Designing a minibinder against RnfG

The target was the electron transport complex protein RnfG from Bacteroidales, possibly just one domain of it. The starting design was a helical minibinder of 83 residues.

Target sequence: MPEKKEITICLGSSCFARGNKKTLQVIQKFIQDHNLEQHVFFHGGHCFGHCEKAPILRINKRIYEQVDSLNVIDILSDEFEGYY

Starting design: DEDMEFFEEILESIDENESLAKKYAAEGDVEGLSEAISRLSDAKAKLENFLDDNPDSMIGRLILQFVSDIISELAEVLEEIEQ

The two are predicted to dock like this:
């Protein structure tokens, strides 16, 4: 049974308005399309002080910077290799 | 998208009242902190009502977890100040 991954995304209102709402929709669709619901635990959090490198996406201990709805697909594909 | 506008408004209210709560906590202002927590609880209640009609909303559940954690942390701070 593959390890369950913890995904943390910034829910600060500025980050949400600037693009994380679209990125969240892409993540949700990816998880649904690959039946990964039982392998993911989502958290919301803050990522203040990293505006020039925002949006930040954290998966377990790995930190991804300047994440958007396009590059998040590649991140997820790599992270969940072998899960589906 | 009406759902996304709702989420943006809820998150703006959460950010504003969390910032006020931290300010009031630093000042030892029990009444201000209590009021800010009440406003966070109002935002949480609106989100719970949304989720009653939209039970499979992943983004709604994520925001609910976010605000619930903030309220819990601030409630602990309020108890410490009141003693």

The binder lay against the target with its first and third helices. On the first, Met4, Phe7, Glu8 and Leu11 surrounded target Phe16, and Glu8 formed a salt bridge with target Lys21. Binder Asp15 hydrogen-bonded to target Ser13, and binder Glu18 to target His46. On the third helix, Met58, Ile59, Leu62 and Phe66 covered a patch comprising the target's Leu11, Leu24, Gln28 and Phe42 through His46.

All structures and binding effects described here were computed, and none was measured. Each variant was made from the best design so far, called the working design, and compared with it.

1. L62E/F66E was predicted to bind more weakly. On the binder's third helix, Leu62 had contacted target Leu11, Leu24 and Phe42 through Gly44, while Phe66 had covered target Leu11, Gly45 and His46. The variant had no reliable pose. Burying carboxylates against this largely nonpolar surface was probably costly, though the two edits could not be separated.

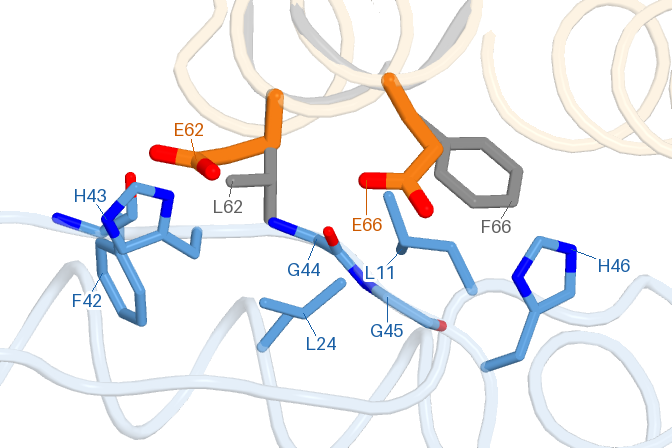
L62E/F66E overlaid on the earlier pose near target Leu11, Leu24 and Phe42 through His46, with old side chains gray, new ones orange and target residues blue. Here and below, any dashes link polar atoms that lie close in one sampled model; the discussion ignores those that don't recur across predictions.

2. D15E/L62V was predicted to be tolerated. Binder Glu15 still hydrogen-bonded to target Ser13 but lost the backbone bond and the Gly12 contact. The smaller Val62 reached only target Phe42 and His43. A new hydrogen bond from the binder's Ile59 backbone to target Gln28 may have offset these losses. The working design stayed the same.

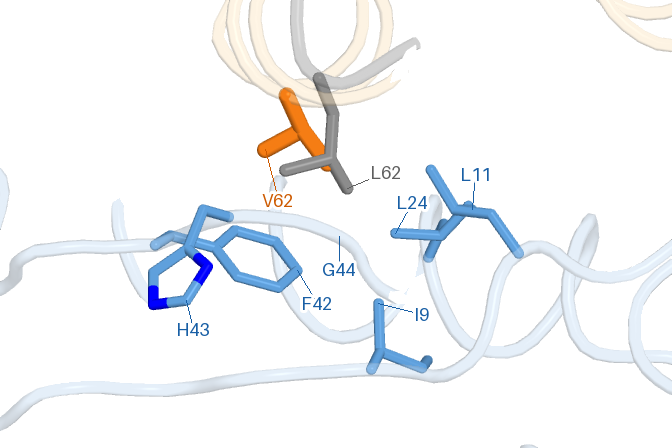
L62V with target Leu11, Leu24, Phe42, His43 and Gly44.

3. Q65S/I70Q left predicted affinity about the same and was not kept. Both sites lay on the binder's third helix, where Gln65 had only grazed target Phe42 and His43, and Ile70 target His46. Ser65 still brushed His43, while Gln70 made no lasting contact. There was apparently little to lose at this rim.

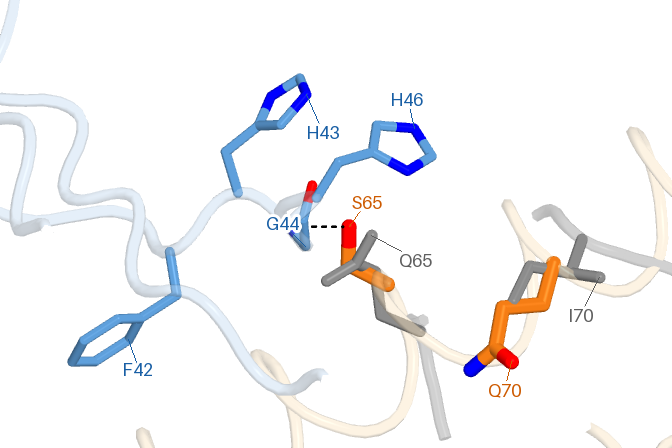
Q65S/I70Q beside target Phe42, His43, Gly44 and His46.

4. With L11I/M58W, predicted affinity hardly moved. Binder Ile11 kept the contact with target Phe16 and added Ser13. Trp58 retained target Gln28 and Phe42, reached Leu24 and hydrogen-bonded to Gln28. However, binder Asp15 lost its bond to the target's Ser13 backbone, perhaps cancelling the gains. Neither edit was carried forward.

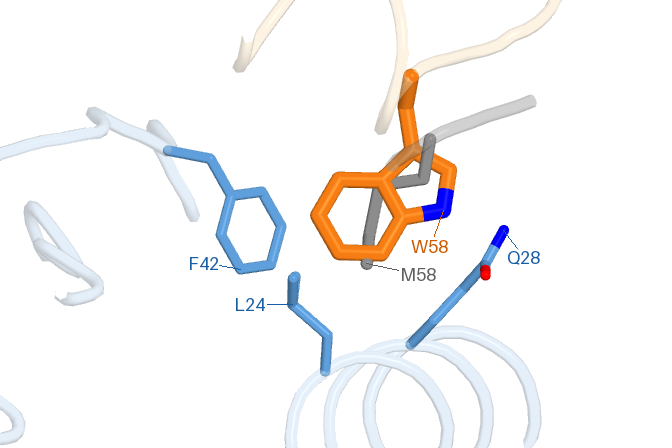
M58W with target Leu24, Gln28 and Phe42.

5. Q65R was predicted to be tolerated, without a gain. Where binder Gln65 had skimmed target Phe42 and His43, arginine skimmed only His43. The longer, charged side chain found no firm partner, and the starting design remained the working design.

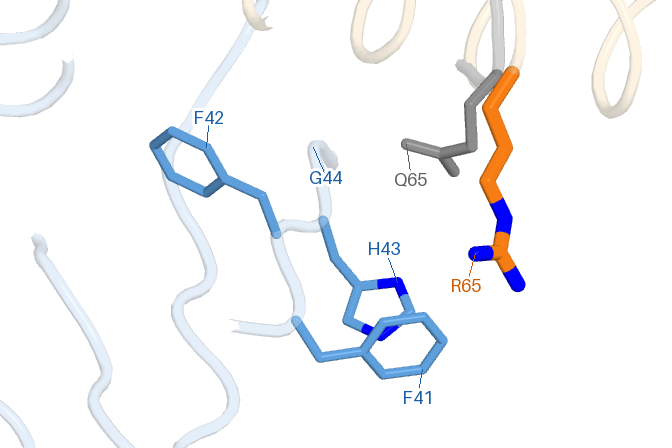
Q65R beside target Phe41, Phe42, His43 and Gly44.

6. K23R/I59T increased predicted affinity and became the working design. Binder position 23, on the first helix, had no stable target contact with either residue. Thr59 kept isoleucine's contact with target Leu24 and added Phe16. Binder Ile70 settled against target His46, while Leu62 lost target Leu11 and Gly44. The smaller threonine may have let the helix reseat, but neither edit was tested alone.

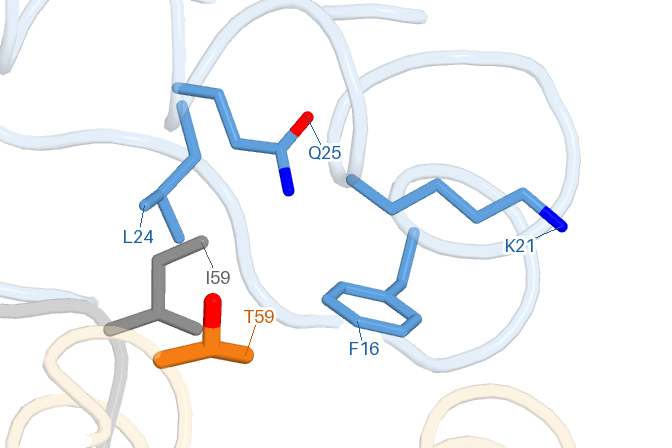
I59T among target Phe16, Lys21, Leu24 and Gln25.

7. Predicted affinity decreased with M4I/D15N. Binder Met4 had rested on target Phe16 and Lys21, and Asp15 had bonded to target Ser13, including its backbone. No dependable pose emerged. Asparagine is about the size of aspartate but lacks its charge and turns one acceptor into a donor, which may have weakened that anchor. The shorter, branched Ile4 could also have contributed.

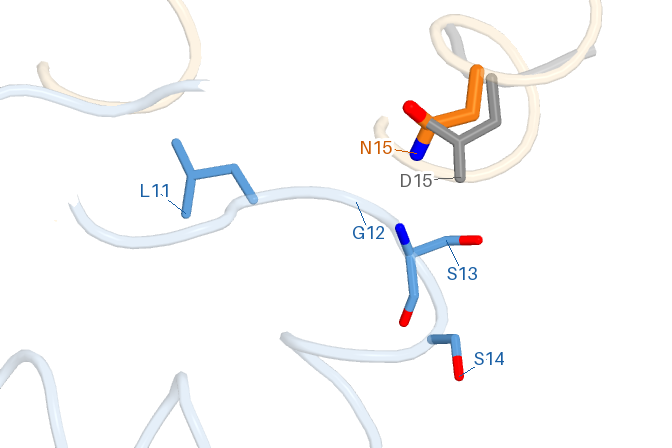
D15N overlaid on the earlier pose near target Leu11, Gly12, Ser13 and Ser14.

8. D15N/I63R was predicted to bind far more weakly, and its placement was uncertain. The carboxylate that had bonded to target Ser13 was again gone. Binder Ile63, on the third helix, had only slight contact with target Leu11, but a long, charged arginine may have fitted poorly beside that nonpolar residue or disturbed the binder's own packing.

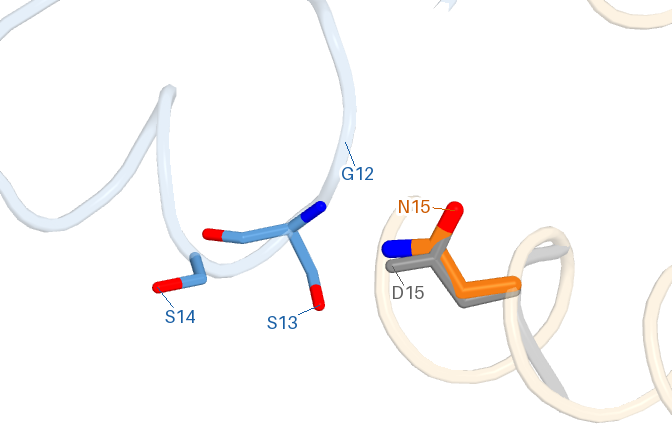
D15N overlaid on the earlier pose beside target Gly12, Ser13 and Ser14.

9. D15L/L62I was predicted to be damaging. Binder Leu15 touched target Gly12, but its hydrocarbon side chain could not replace the hydrogen bonds to Ser13. Ile62 kept leucine's contacts with target Leu24, Phe42 and His43, making position 15 the likelier cause. Binder Leu11 also lost target Ser13, and Ile70 lost target His46.

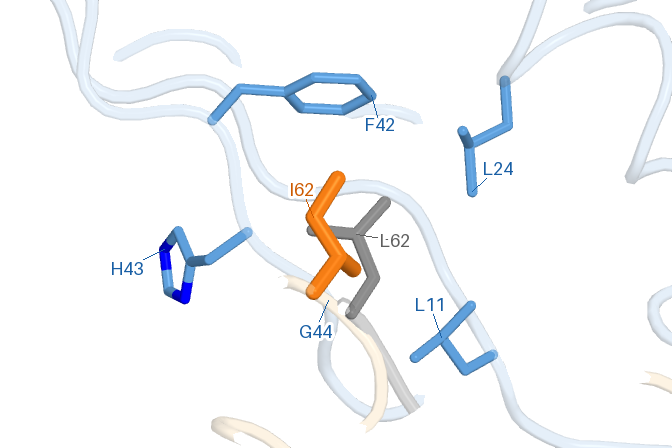
L62I with target Leu11, Leu24, Phe42, His43 and Gly44.

10. L11H on its own caused a large decrease in predicted affinity. Binder Leu11 had nestled against the target's Leu11, Ser13 and Phe16, and with histidine the complex could not be modelled convincingly. Since isoleucine had been tolerated in variant 4, this spot seemed to suit an aliphatic side chain better than a polar ring.

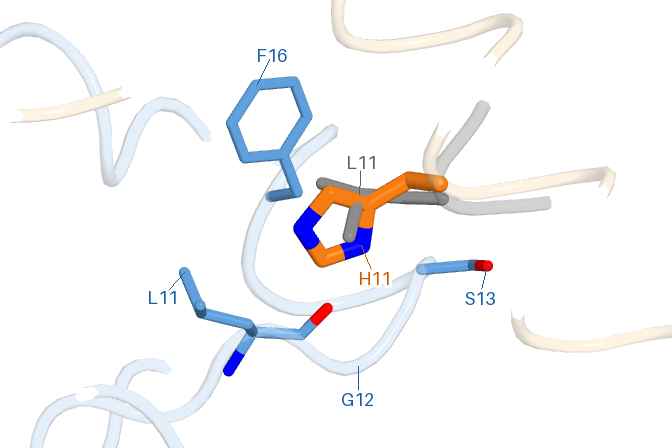
L11H among target Leu11, Gly12, Ser13 and Phe16.

11. L11Y/D15Q was predicted to be severely damaging and gave no trustworthy pose. It put a bulky ring where binder Leu11 had met target Phe16, and a neutral amide where Asp15 had held target Ser13. Either could have been responsible. The contrast with the tolerated Glu15 was consistent with a preference for a carboxylate.

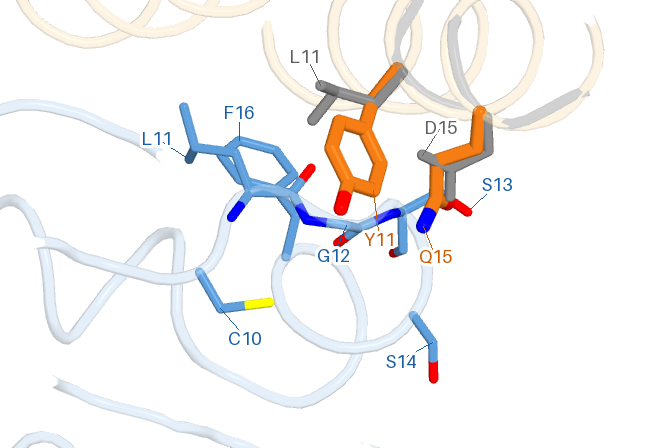
L11Y/D15Q overlaid on the earlier pose near target Cys10 through Ser14 and Phe16.

12. L62M/Q65R was predicted to bind more tightly and became the working design. Binder Met62 kept leucine's contacts with target Leu24, Phe42 and His43. Arg65 lay against target Phe41, where glutamine had made no stable contact. Binder Glu8 also gained target Ala17, and Met58 gained target Leu24. Q65R alone had been neutral in the starting design, so the benefit may have depended on the flexible methionine or the edits adopted since.

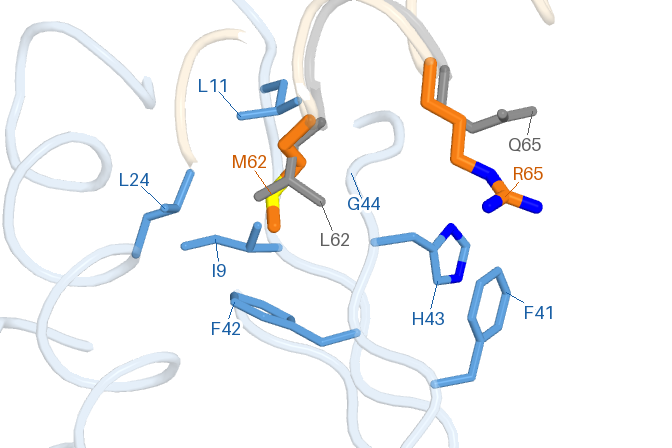
L62M/Q65R with target Leu24 and Phe41 through Gly44.

13. S57N was predicted to be advantageous and was carried forward. Neither serine nor asparagine, in the binder loop before the third helix, made lasting contact with the target, and neighboring Met58 lost target Leu24. The contacts did not explain the gain. Asparagine might have steadied the start of the helix.

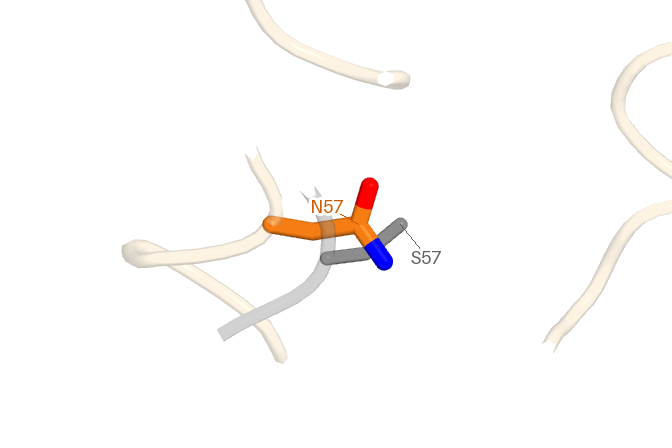
Close-up of S57N, with no target residue near enough to draw.

14. Predicted affinity fell sharply with E12A/I63Y. On the first helix, binder Glu12 had rested against target Ser13, while Ile63 had just brushed target Leu11. No reliable pose was found. Alanine removed most of one side chain, and tyrosine may have crowded the other site. Both replacements of Ile63 accompanied large losses, although neither was tested alone.

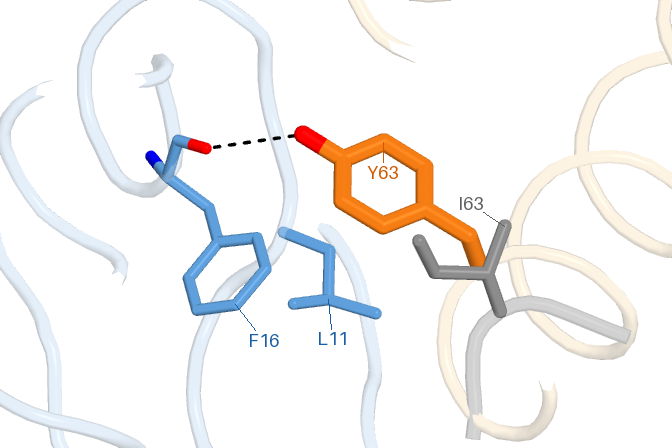
I63Y near target Leu11 and Phe16.

15. E2R/M58F increased predicted affinity, and both edits joined the working design. Binder position 2 had no persistent target contact before or after. Met58 had been touching only target Gln28, whereas Phe58 spanned Leu24, Gln28 and Phe42, and Met62 reached target Leu11 and Gly44. The ring plausibly filled this patch better, but the charge reversal could have contributed. Tryptophan had reached the same residues in variant 4 without a net gain.

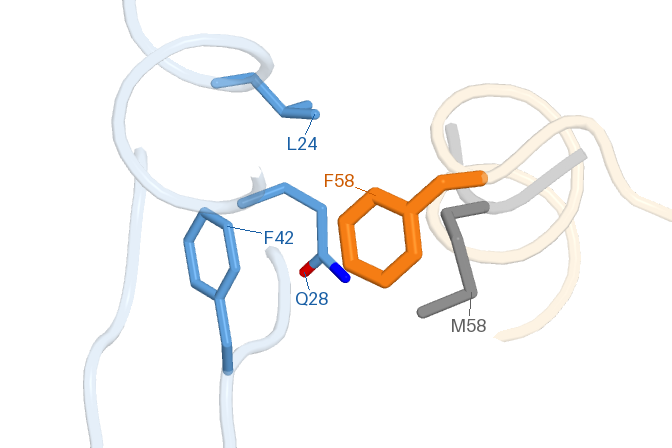
M58F against target Leu24, Gln28 and Phe42.

16. E31D/A45G made little difference to predicted affinity and was not adopted. Both positions lay on the binder's second helix and had no steady contact with the target in either form. Binder Glu12 picked up a contact with target Ser13, to no evident benefit.

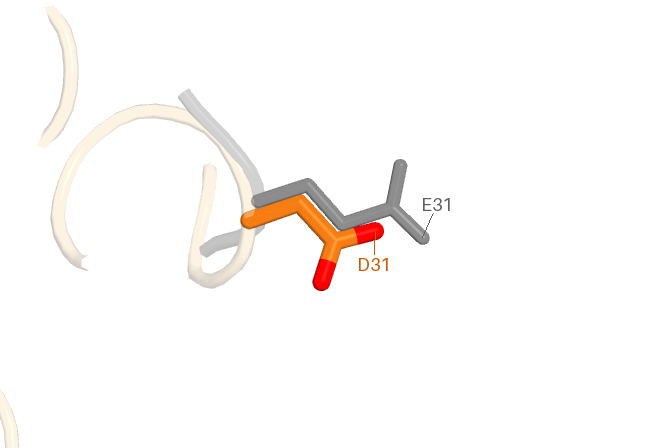
Close-up of E31D, with no target residue within drawing range.

17. D3T/S19A was predicted to be tolerated, leaving the working design unchanged. Although on the first helix, neither binder position engaged the target before or after. Binder Met4 lost its contact with target Gln25, apparently at little cost.

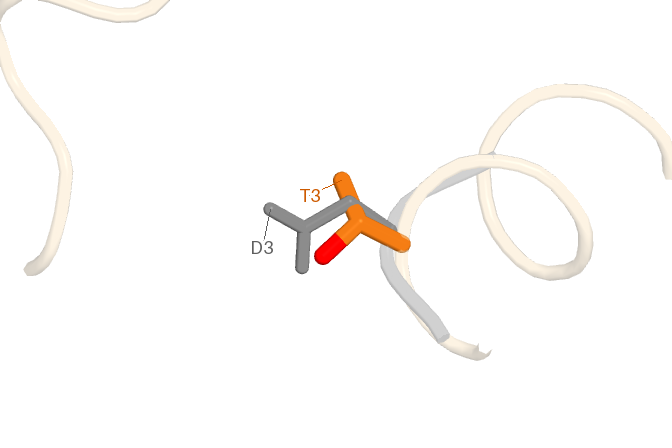
Close-up of D3T, with no target residue close enough to show.

The best design was variant 15, which carried E2R/K23R/S57N/M58F/I59T/L62M/Q65R. It had a confidently modelled interface and was predicted to bind far more tightly than the starting design.

Final design: DRDMEFFEEILESIDENESLAKRYAAEGDVEGLSEAISRLSDAKAKLENFLDDNPDNFTGRMILRFVSDIISELAEVLEEIEQ

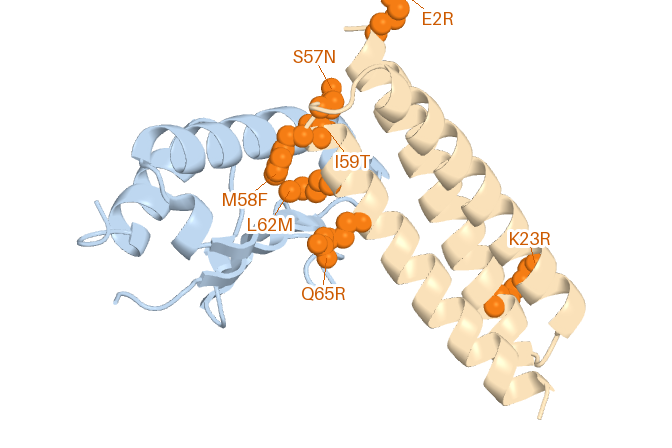
The whole final complex, with the target pale blue, the binder pale orange and side chains that differ from the start as orange spheres.

On the binder's first helix, the predictions favored an aliphatic residue at 11, joining Met4 and Phe7 around target Phe16, and a carboxylate at 15 to bond with target Ser13. The links from binder Glu8 to target Lys21 and from Glu18 to target His46 persisted, though neither residue was edited.

On the third helix, they favored mostly nonpolar coverage: Phe58 over target Leu24, Gln28 and Phe42, Met62 across target Leu11, Leu24 and Phe42 through Gly44, and Phe66 over target Leu11, Gly45 and His46. A small Thr59 met target Phe16 and Leu24, while Arg65 and Ile70 lined the rim at target Phe41 and His46. Off the interface, Asn57 was favored for reasons that remained unclear.

The predictions argued against histidine or tyrosine at binder position 11, neutral replacements for Asp15, arginine or tyrosine at 63, and paired glutamates at 62 and 66. Of these, only L11H was tested alone, so the other cautions rested on combined edits.